Designing a minibinder against a DUF616 domain-containing protein

The target, a DUF616 domain-containing protein from Paenibacillus alvei (possibly a single domain of it): MVRESLREHPIAIFKHPFRDCIYKEAEEVARLKFDYAPVIEQQMEAYRKADYPQDNGLVASGLMVCSHQDPKVIQLMQQWRDEIEALSKRDQLSFNYVFWKNQEKYAVIEDDIFKHPCFQYRHHVLC

The starting design, a 93-residue minibinder: QRYRVKLDPGENFARVYDEDDDEELFAFVFSRNYLRDYMRQLTRDDEDVEVVSLPFTVRIDEDLVFRLFIEISLDDDDPYFRVRVERLDRDDQ

Structure prediction before any mutation:
């Protein structure tokens, strides 16, 4: 159940099931070679110089709910897109930074679509 | 159904409308490939699974809450992505 609403926050998104730090996620992305490691390190060093904190949240960016006509949402999404274009293509590495930089918060969708009870996604082929 | 879901082609973007006044209530952005690949991984030991439904709940406002069902085809020959939406009554929240 989502406790906070889109009335209160521009975006609702899922929390990452295993990690809550973009710096720790960057280490995993580089280790697994999901993107070019020098670009990832450049990005994380820039965030450290901006004093972005450790353990400051991590989203699961496969699904996001928004009031997409809201000017704040449009602005945040453009900044996020610019970050992905200029730096790592792993959008999870920049999302929390963009919100932090803009002093914006997002609503967390408490349902965990990547864990139980999402495993009740059985054979709905006949639905 | 009172609420209509409109999927934008090629954008991985869905908009939910109130059918009575054609007012857009909210939208969501998703990666079809990400969600489908993840669901394949979770169901790889069950070869009979062809479609997965992912339920979740979104609160738009204090009294406006939706249950969404994202249906994902795992069949490479019939790849589709559907969204159904139901409004929850206050008692169901």
């Amino acid at each position: 159940m989502v406790r906070e609403s889109l009335r209160e926050h521009p975006i609702a998104i899922f929390k990452h099931p295993f990690r809550d730090c973009i710096y720790k996620e960057a280490e995993e992305v580089a280790r697994l070679k999901f993107d070019y490691a020098p670009v990832i390190e450049q990005q994380m060093e820039a965030y450290r110089k901006a004093d972005y904190p450790q353990d400051n949240g991590l989203v699961a960016s496969g699904l996001m709910v928004c009031s997409h006509q809201d000017p704040k949402v449009i602005q945040l999404m453009q900044q996020w897109r610019d970050e992905i274009e200029a730096l790592s293509k792993r959008d999870q590495l920049s999302f929390n930074y963009v919100f932090w930089k803009n002093q914006e918060k997002y609503a967390v969708i408490e349902d965990d679509i990547f864990k139980h009870p999402c495993f009740q996604y059985r054979h709905h082929v006949l639905c | 159904q009172r609420y209509r879901v409109k999927l934008d082609p090629g954008e991985n973007f869905a908009r939910v409308y109130d059918e009575d006044d054609d007012e857009e209530l909210f939208a969501f952005v998703f990666s079809r490939n990400y969600l489908r690949d993840y669901m394949r991984q979770l169901t790889r030991d069950d070869e009979d699974v062809e479609v997965v439904s992912l339920p979740f709940t979104v609160r738009i406002d204090e009294d406006l809450v939706f249950r969404l069902f994202i249906e994902i085809s795992l069949d490479d020959d019939d790849p589709y992505f559907r969204v159904r939406v139901e409004r929850l009554d206050r008692d169901d929240q």

The site centred on the target's strand from Leu63 to Cys66, which paired through backbone hydrogen bonds with the binder's third strand. The binder's fourth strand ran along the target's N-terminal segment, Met1 to Arg7, and its first helix rested against target Gly62 and Phe114. All structures and binding outcomes here came from computer models of the two proteins together, not from measurements. Each round was compared with the reference, the best design up to that point.

Round 1. Arg15→Ser, in the binder's second strand, left computed binding about the same. Arginine had lain against target His68, which the short serine hardly reached, and binder Leu35 lost its contact with target Phe114. Neither contact seemed essential, and the starting design remained the reference.

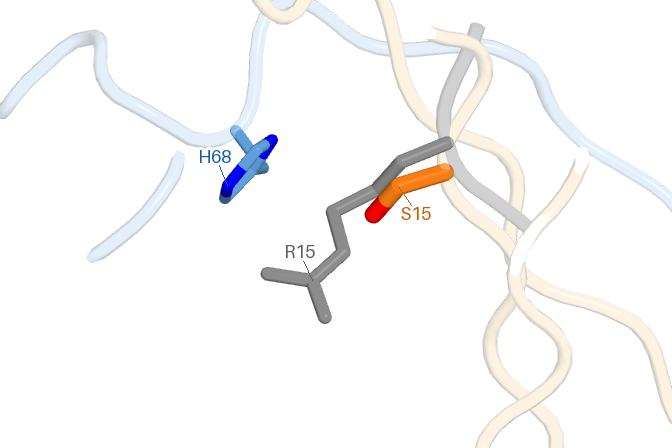
Arg15→Ser beside target His68, with the old side chain in gray, the new one in orange and the target in blue. Here and below, any dashes link polar atoms that lie close in one sampled model; the text goes by what most predictions agree on, which may be fewer bonds.

Round 2. Asp61→Ser, in the fourth strand, made the design less likely to bind, by the model. Aspartate had formed a salt bridge with target Arg7, which a neutral serine cannot do. The variant had no reliable docked position, so the lost charge pair was a plausible cause, though unconfirmed. Asp61 stayed.

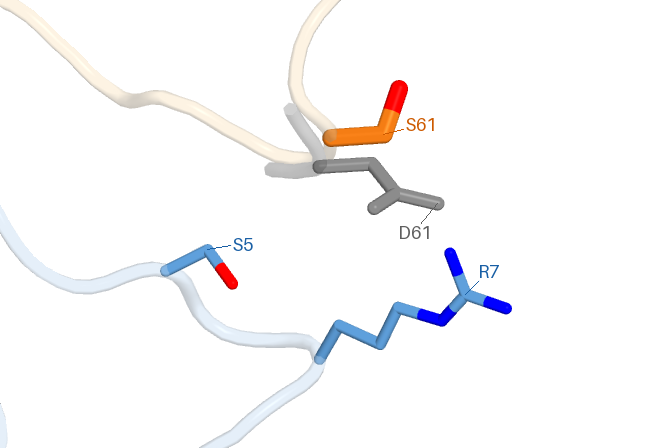
Asp61→Ser near target Ser5 and Arg7, with the variant laid onto the reference's pose.

Round 3. With Arg59→Met, also in the fourth strand, computed binding went down. Arginine had hydrogen-bonded to the backbone of target Val2 and rested on Ser5, while its own backbone paired with Leu6. Methionine is long but has no side-chain donor, which may explain the drop, although the model could not place this variant with confidence. It was set aside.

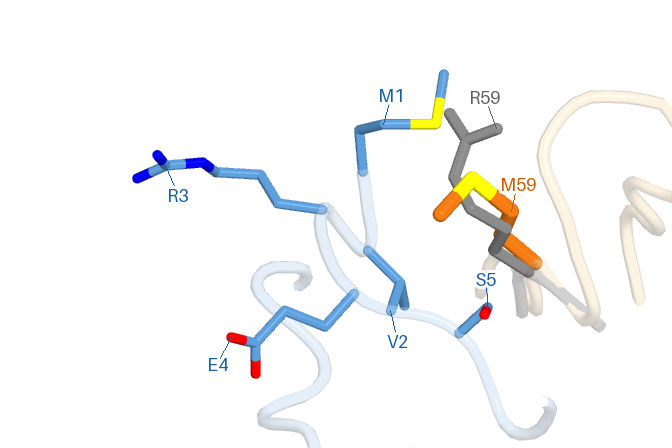
Arg59→Met beside target Met1 to Ser5, overlaid on the reference's pose.

Round 4. Val51→Met lowered computed binding and was dropped. This fourth-strand valine had only grazed target His123, and the variant's placement was uncertain, so the contacts offered no explanation. Valine's branched side chain favors strand geometry, and its role may have been to keep the binder in shape.

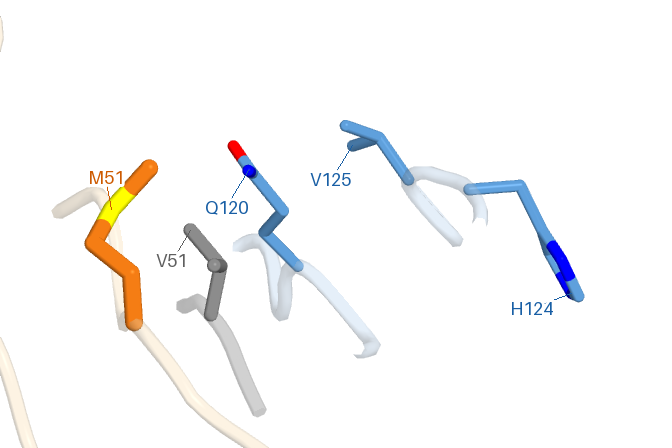
Val51→Met with target Gln120, His124 and Val125.

Round 5. Arg59→Val left the design less likely to bind, by the model. Again no dependable complex emerged. Valine suits a strand but, like methionine, cannot donate a side-chain hydrogen bond to the backbone of target Val2, suggesting that arginine's polar tip mattered. The reference was unchanged.

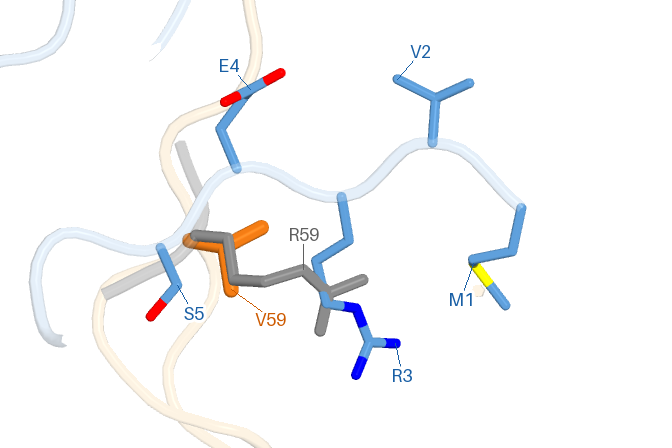
Arg59→Val alongside target Met1 to Ser5.

Round 6. Phe26→Leu, Phe28→Asn, Phe56→Leu and Val58→His were made together, and computed binding fell. These residues of the third and fourth strands had covered a largely hydrophobic patch: Phe26, Phe28 and Val58 met target Val65, Phe28 also met Leu63, and Phe56 touched Phe14, Leu63, Ile109, Asp111 and Ile113. Smaller or more polar replacements probably covered it poorly, but the pose was uncertain and no single mutation could be blamed. None was kept.

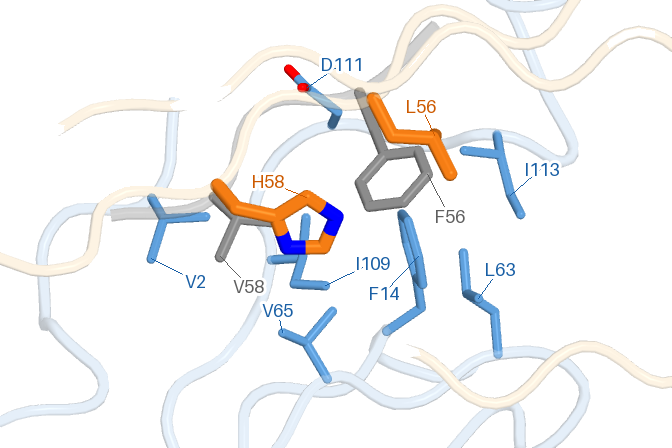
Phe56→Leu and Val58→His, laid onto the reference's pose, near target Phe14, Leu63, Val65, Ile109 and Ile113.

Round 7. Ile60→Pro reduced the modelled likelihood of binding. In the fourth strand, isoleucine had packed against target Leu6 and shared a backbone hydrogen bond with Arg7. Proline lacks an amide hydrogen and distorts strands, so it likely disturbed this pairing, though there was no trustworthy pose to show it. Ile60 stayed.

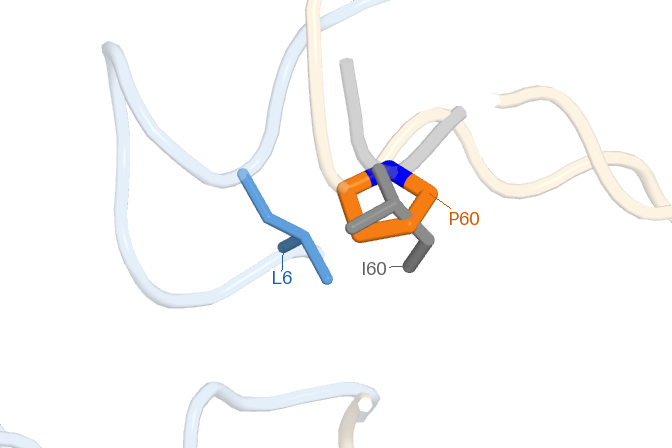
Ile60→Pro next to target Leu6.

Round 8. Val29→Phe, Asp48→Gln, Pro55→Ser and Thr57→Arg were made together, and computed binding went up sharply. In the third strand, Phe29 kept valine's backbone bond and packing with target Met64, while its larger ring also reached Cys66 and His68. In the fourth, Arg57 formed a salt bridge with target Asp111, where threonine had offered a backbone hydrogen bond, and extended its packing from Met1 to Val2. Gln48 and Ser55 only brushed the target, although removing proline may have made the strand more regular. The binder's helix gained contacts with target Ala60, Arg90 and Gln92, while binder Leu35 and Ile70 lost theirs. Credit could not be divided among the mutations, and all four entered the new reference.

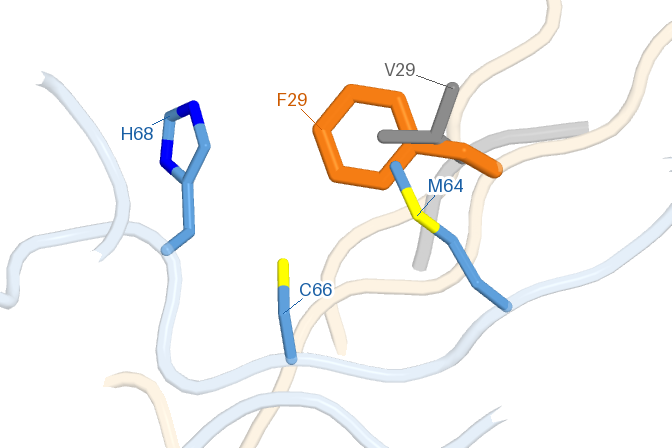
Val29→Phe with target Met64, Cys66 and His68.

Round 9. After Glu50→Pro, computed binding held roughly level. This fourth-strand glutamate had only skimmed target Arg122, and proline made no lasting contact; binder Phe28 also slipped off target Leu63. Proline was perhaps tolerated because this position contributed little at that stage. The reference kept Glu50.

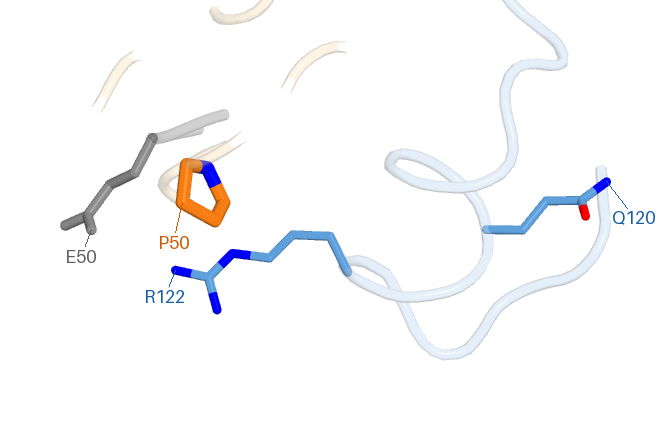
Glu50→Pro near target Gln120 and Arg122.

Round 10. Phe28→Tyr made the design far less likely to bind, by the model. The third-strand ring moved from target Leu63 to Val65. Binder Phe29 lost its packing on target Cys66 and His68, and binder Arg59 lost its bond to the Val2 backbone. The added hydroxyl may have fitted badly in these hydrophobic surroundings and shifted the neighboring contacts. Phe28 was retained.

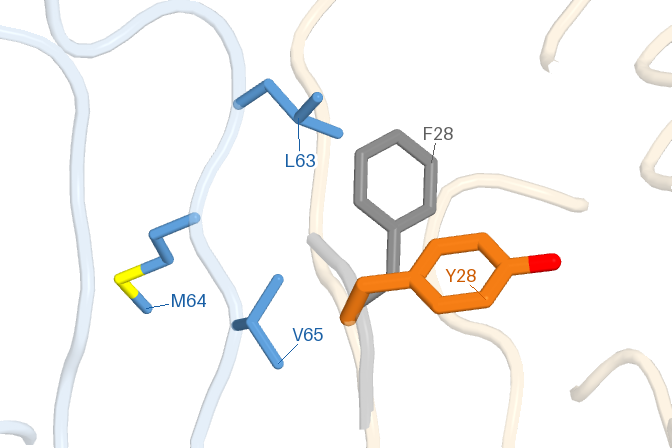
Phe28→Tyr against target Leu63, Met64 and Val65.

Round 11. Computed binding dropped steeply with Val51→Trp. Valine had been just within reach of target Gln120, whereas tryptophan packed on Gln120 and Val125. Farther along the strand, however, Arg59 lost its hold on target Val2, and Ile60 lost its backbone bond with Arg7. The bulky ring may have gained local contact by displacing the strand. As with methionine, a larger residue did worse, and Val51 stayed.

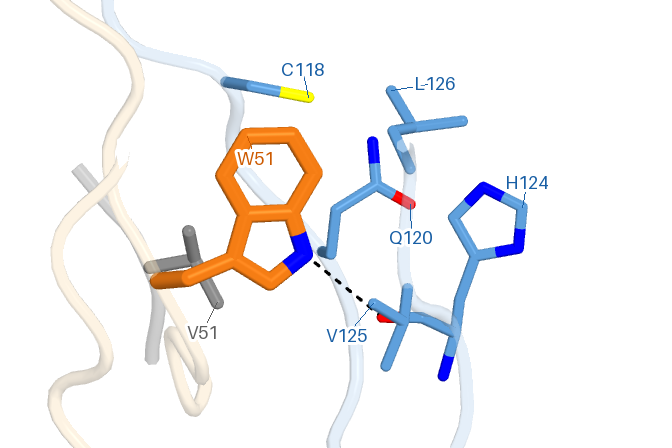
Val51→Trp among target Cys118, Gln120, His124, Val125 and Leu126.

Round 12. The combination Ala27→Ile, Asp37→Trp, Arg59→Asn and Ile72→Glu sent computed binding far down. Ala27 had paired with the backbone of target Cys66 and sat against His68, helix residue Asp37 had formed a salt bridge with Arg90, and Arg59 had lain along Val2 to Leu6. Ile72, in the fifth strand, was marginal to the interface, but a charge there might have upset the binder's fold. With no credible pose, these effects could not be separated, and the set was discarded.

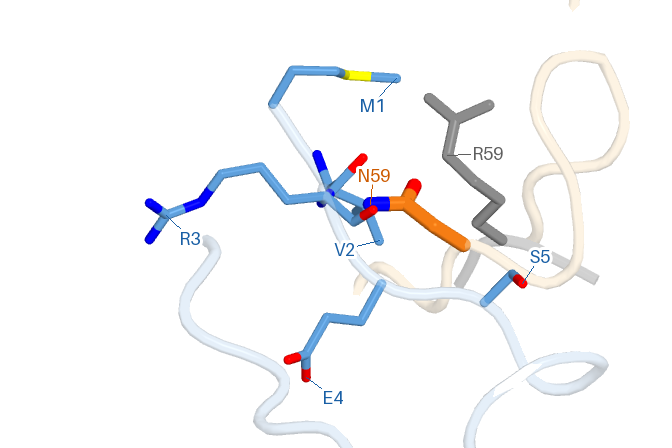
Arg59→Asn near target Met1 to Ser5, superimposed on the reference's pose.

Round 13. With Asp37→Gln, the design was more likely to bind, by the model. This helix position still packed on target Phe34, but exchanged its salt bridge with Arg90 for a hydrogen bond. Binder Asp46 and Gln48 also gained packing on target Val125 and His124, respectively. A longer, neutral side chain may have suited a spot bordered by an aromatic ring as well as a charge. This became the reference.

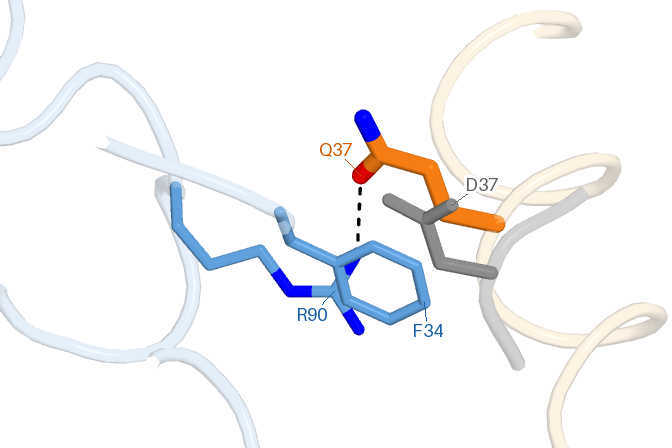
Asp37→Gln with target Phe34 and Arg90.

Round 14. Asp61→Ser was tried on this newer reference, and computed binding went down. This time a pose was available: serine scarcely touched target Ser5 and Arg7, and aspartate's salt bridge and packing with Arg7 were gone. That supported the explanation offered in round 2, and Asp61 remained.

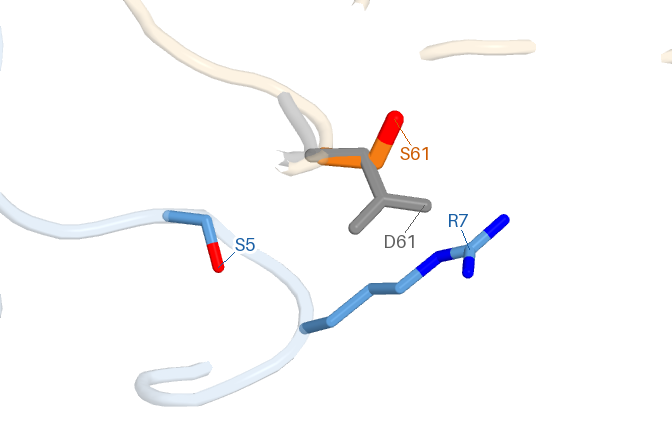
Asp61→Ser beside target Ser5 and Arg7.

Round 15. Tyr34→Ser, in the binder's first helix, raised computed binding. Tyrosine had rested on target Gly62 and Arg90. Serine instead hydrogen-bonded to Asp91 and the backbone of Ser61, and its own backbone bonded to Arg90. A turn along the helix, binder Tyr38 gained packing on target Ala60 and Arg90 and a bond to the Ser61 backbone. Removing the bulky ring probably let the helix settle closer to this polar surface. The variant became the reference.

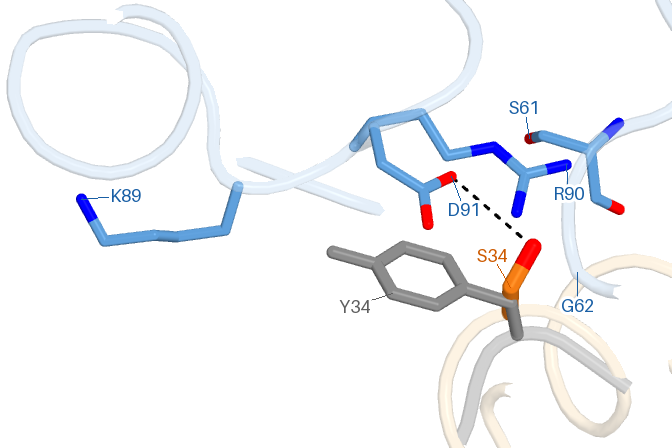
Tyr34→Ser among target Ser61, Gly62, Lys89, Arg90 and Asp91.

Round 16. The model rated Phe56→Glu less likely to bind. Phenylalanine had packed on target Phe14, Val65, Ile109 and Asp111, whereas glutamate turned to the backbone of Met1 and Val2. Contacts around target His68 were reshuffled, and binder Phe29 left Cys66 and picked up Trp80. The new hydrogen bonds apparently did not make up for uncovering the hydrophobic patch, so Phe56 was kept.

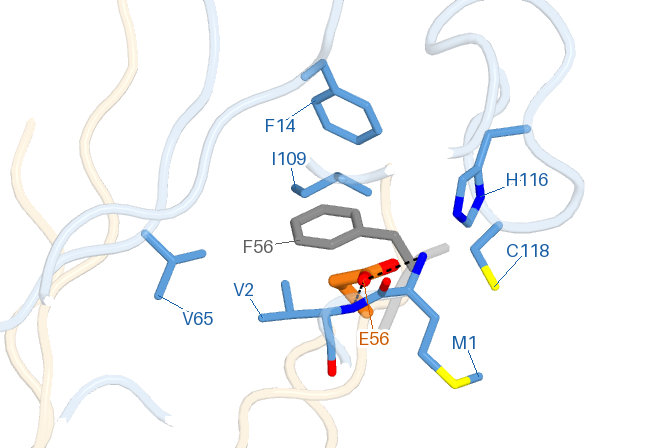
Phe56→Glu with target Met1, Val2, Phe14, Val65 and Ile109.

Round 17. Gln37→Asp, a return to the original residue, brought computed binding down. Aspartate restored the salt bridge with target Arg90 but lost glutamine's hydrogen bond to the backbone of target Phe34. Binder Tyr38 came off Arg90, and binder Gln41 came off target Leu32 and Phe34. Even with a salt bridge regained between binder Arg57 and target Asp111, the result agreed with round 13: glutamine seemed to seat the helix better, and it stayed.

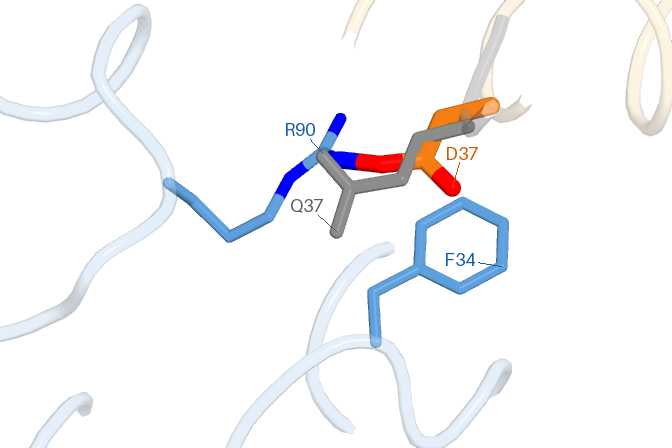
Gln37→Asp beside target Phe34 and Arg90.

Round 18. Gln48→Val made no clear difference to computed binding. Both residues paired with the backbone of target His124 and packed on His124 and Leu126, although binder Gln37 lost its bond to the backbone of target Phe34. Position 48 seemed to rely on its backbone more than on a particular side chain, and the reference stood.

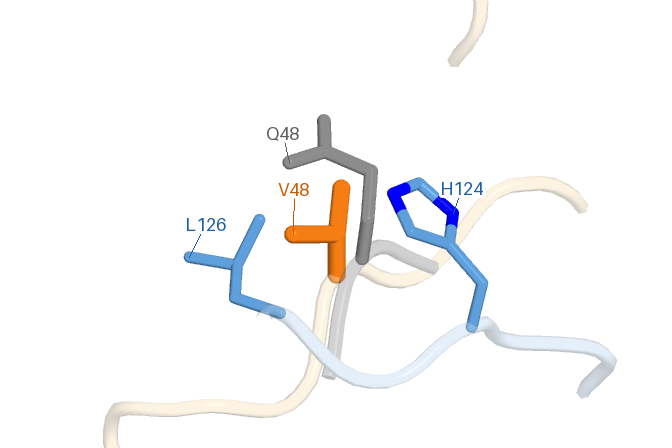
Gln48→Val with target His124 and Leu126.

The best design came from round 15. It carried Val29→Phe, Tyr34→Ser, Asp37→Gln, Asp48→Gln, Pro55→Ser and Thr57→Arg, and by the model it was far more likely to bind than the start, with a confidently predicted interface.

Its sequence: QRYRVKLDPGENFARVYDEDDDEELFAFFFSRNSLRQYMRQLTRDDEQVEVVSLSFRVRIDEDLVFRLFIEISLDDDDPYFRVRVERLDRDDQ

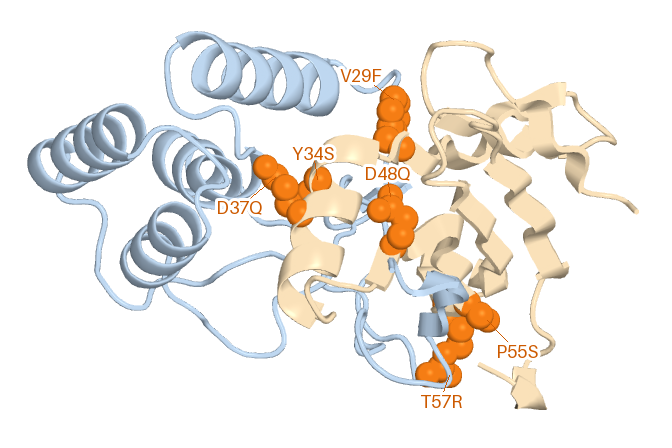
The final complex, with the target in pale blue, the binder in pale orange and the side chains that differ from the start as orange spheres.

The predictions favored a binder that paired its strands with three stretches of target backbone: Gly62 to Cys66, Leu6 to Arg7, and Cys118 to Leu126. They favored phenylalanine at binder positions 28 and 56, covering the hydrophobic surface around target Leu63, Val65, Phe14 and Ile109. Phe29 and Arg57 also belonged to the best design, but their value was shown only as part of a group.

At the target's N-terminal segment, the model preferred binder Arg59 for its bond to the Val2 backbone, Ile60 against Leu6, and an acidic residue at 61 facing Arg7. In the helix, it preferred a small polar serine at 34 and a neutral glutamine at 37 near target Arg90, with Tyr38 packed alongside. Binder positions 15, 48 and 50 tolerated the changes tried, although Glu50 was tested before it formed its final contacts with target Arg122 to His124.

The predictions argued against added polarity at binder positions 28 and 56, a side chain larger than valine at 51, proline at 60, and giving up Arg59 or Asp61. An extra contact or salt bridge was no guarantee of better computed binding when the surrounding interface loosened.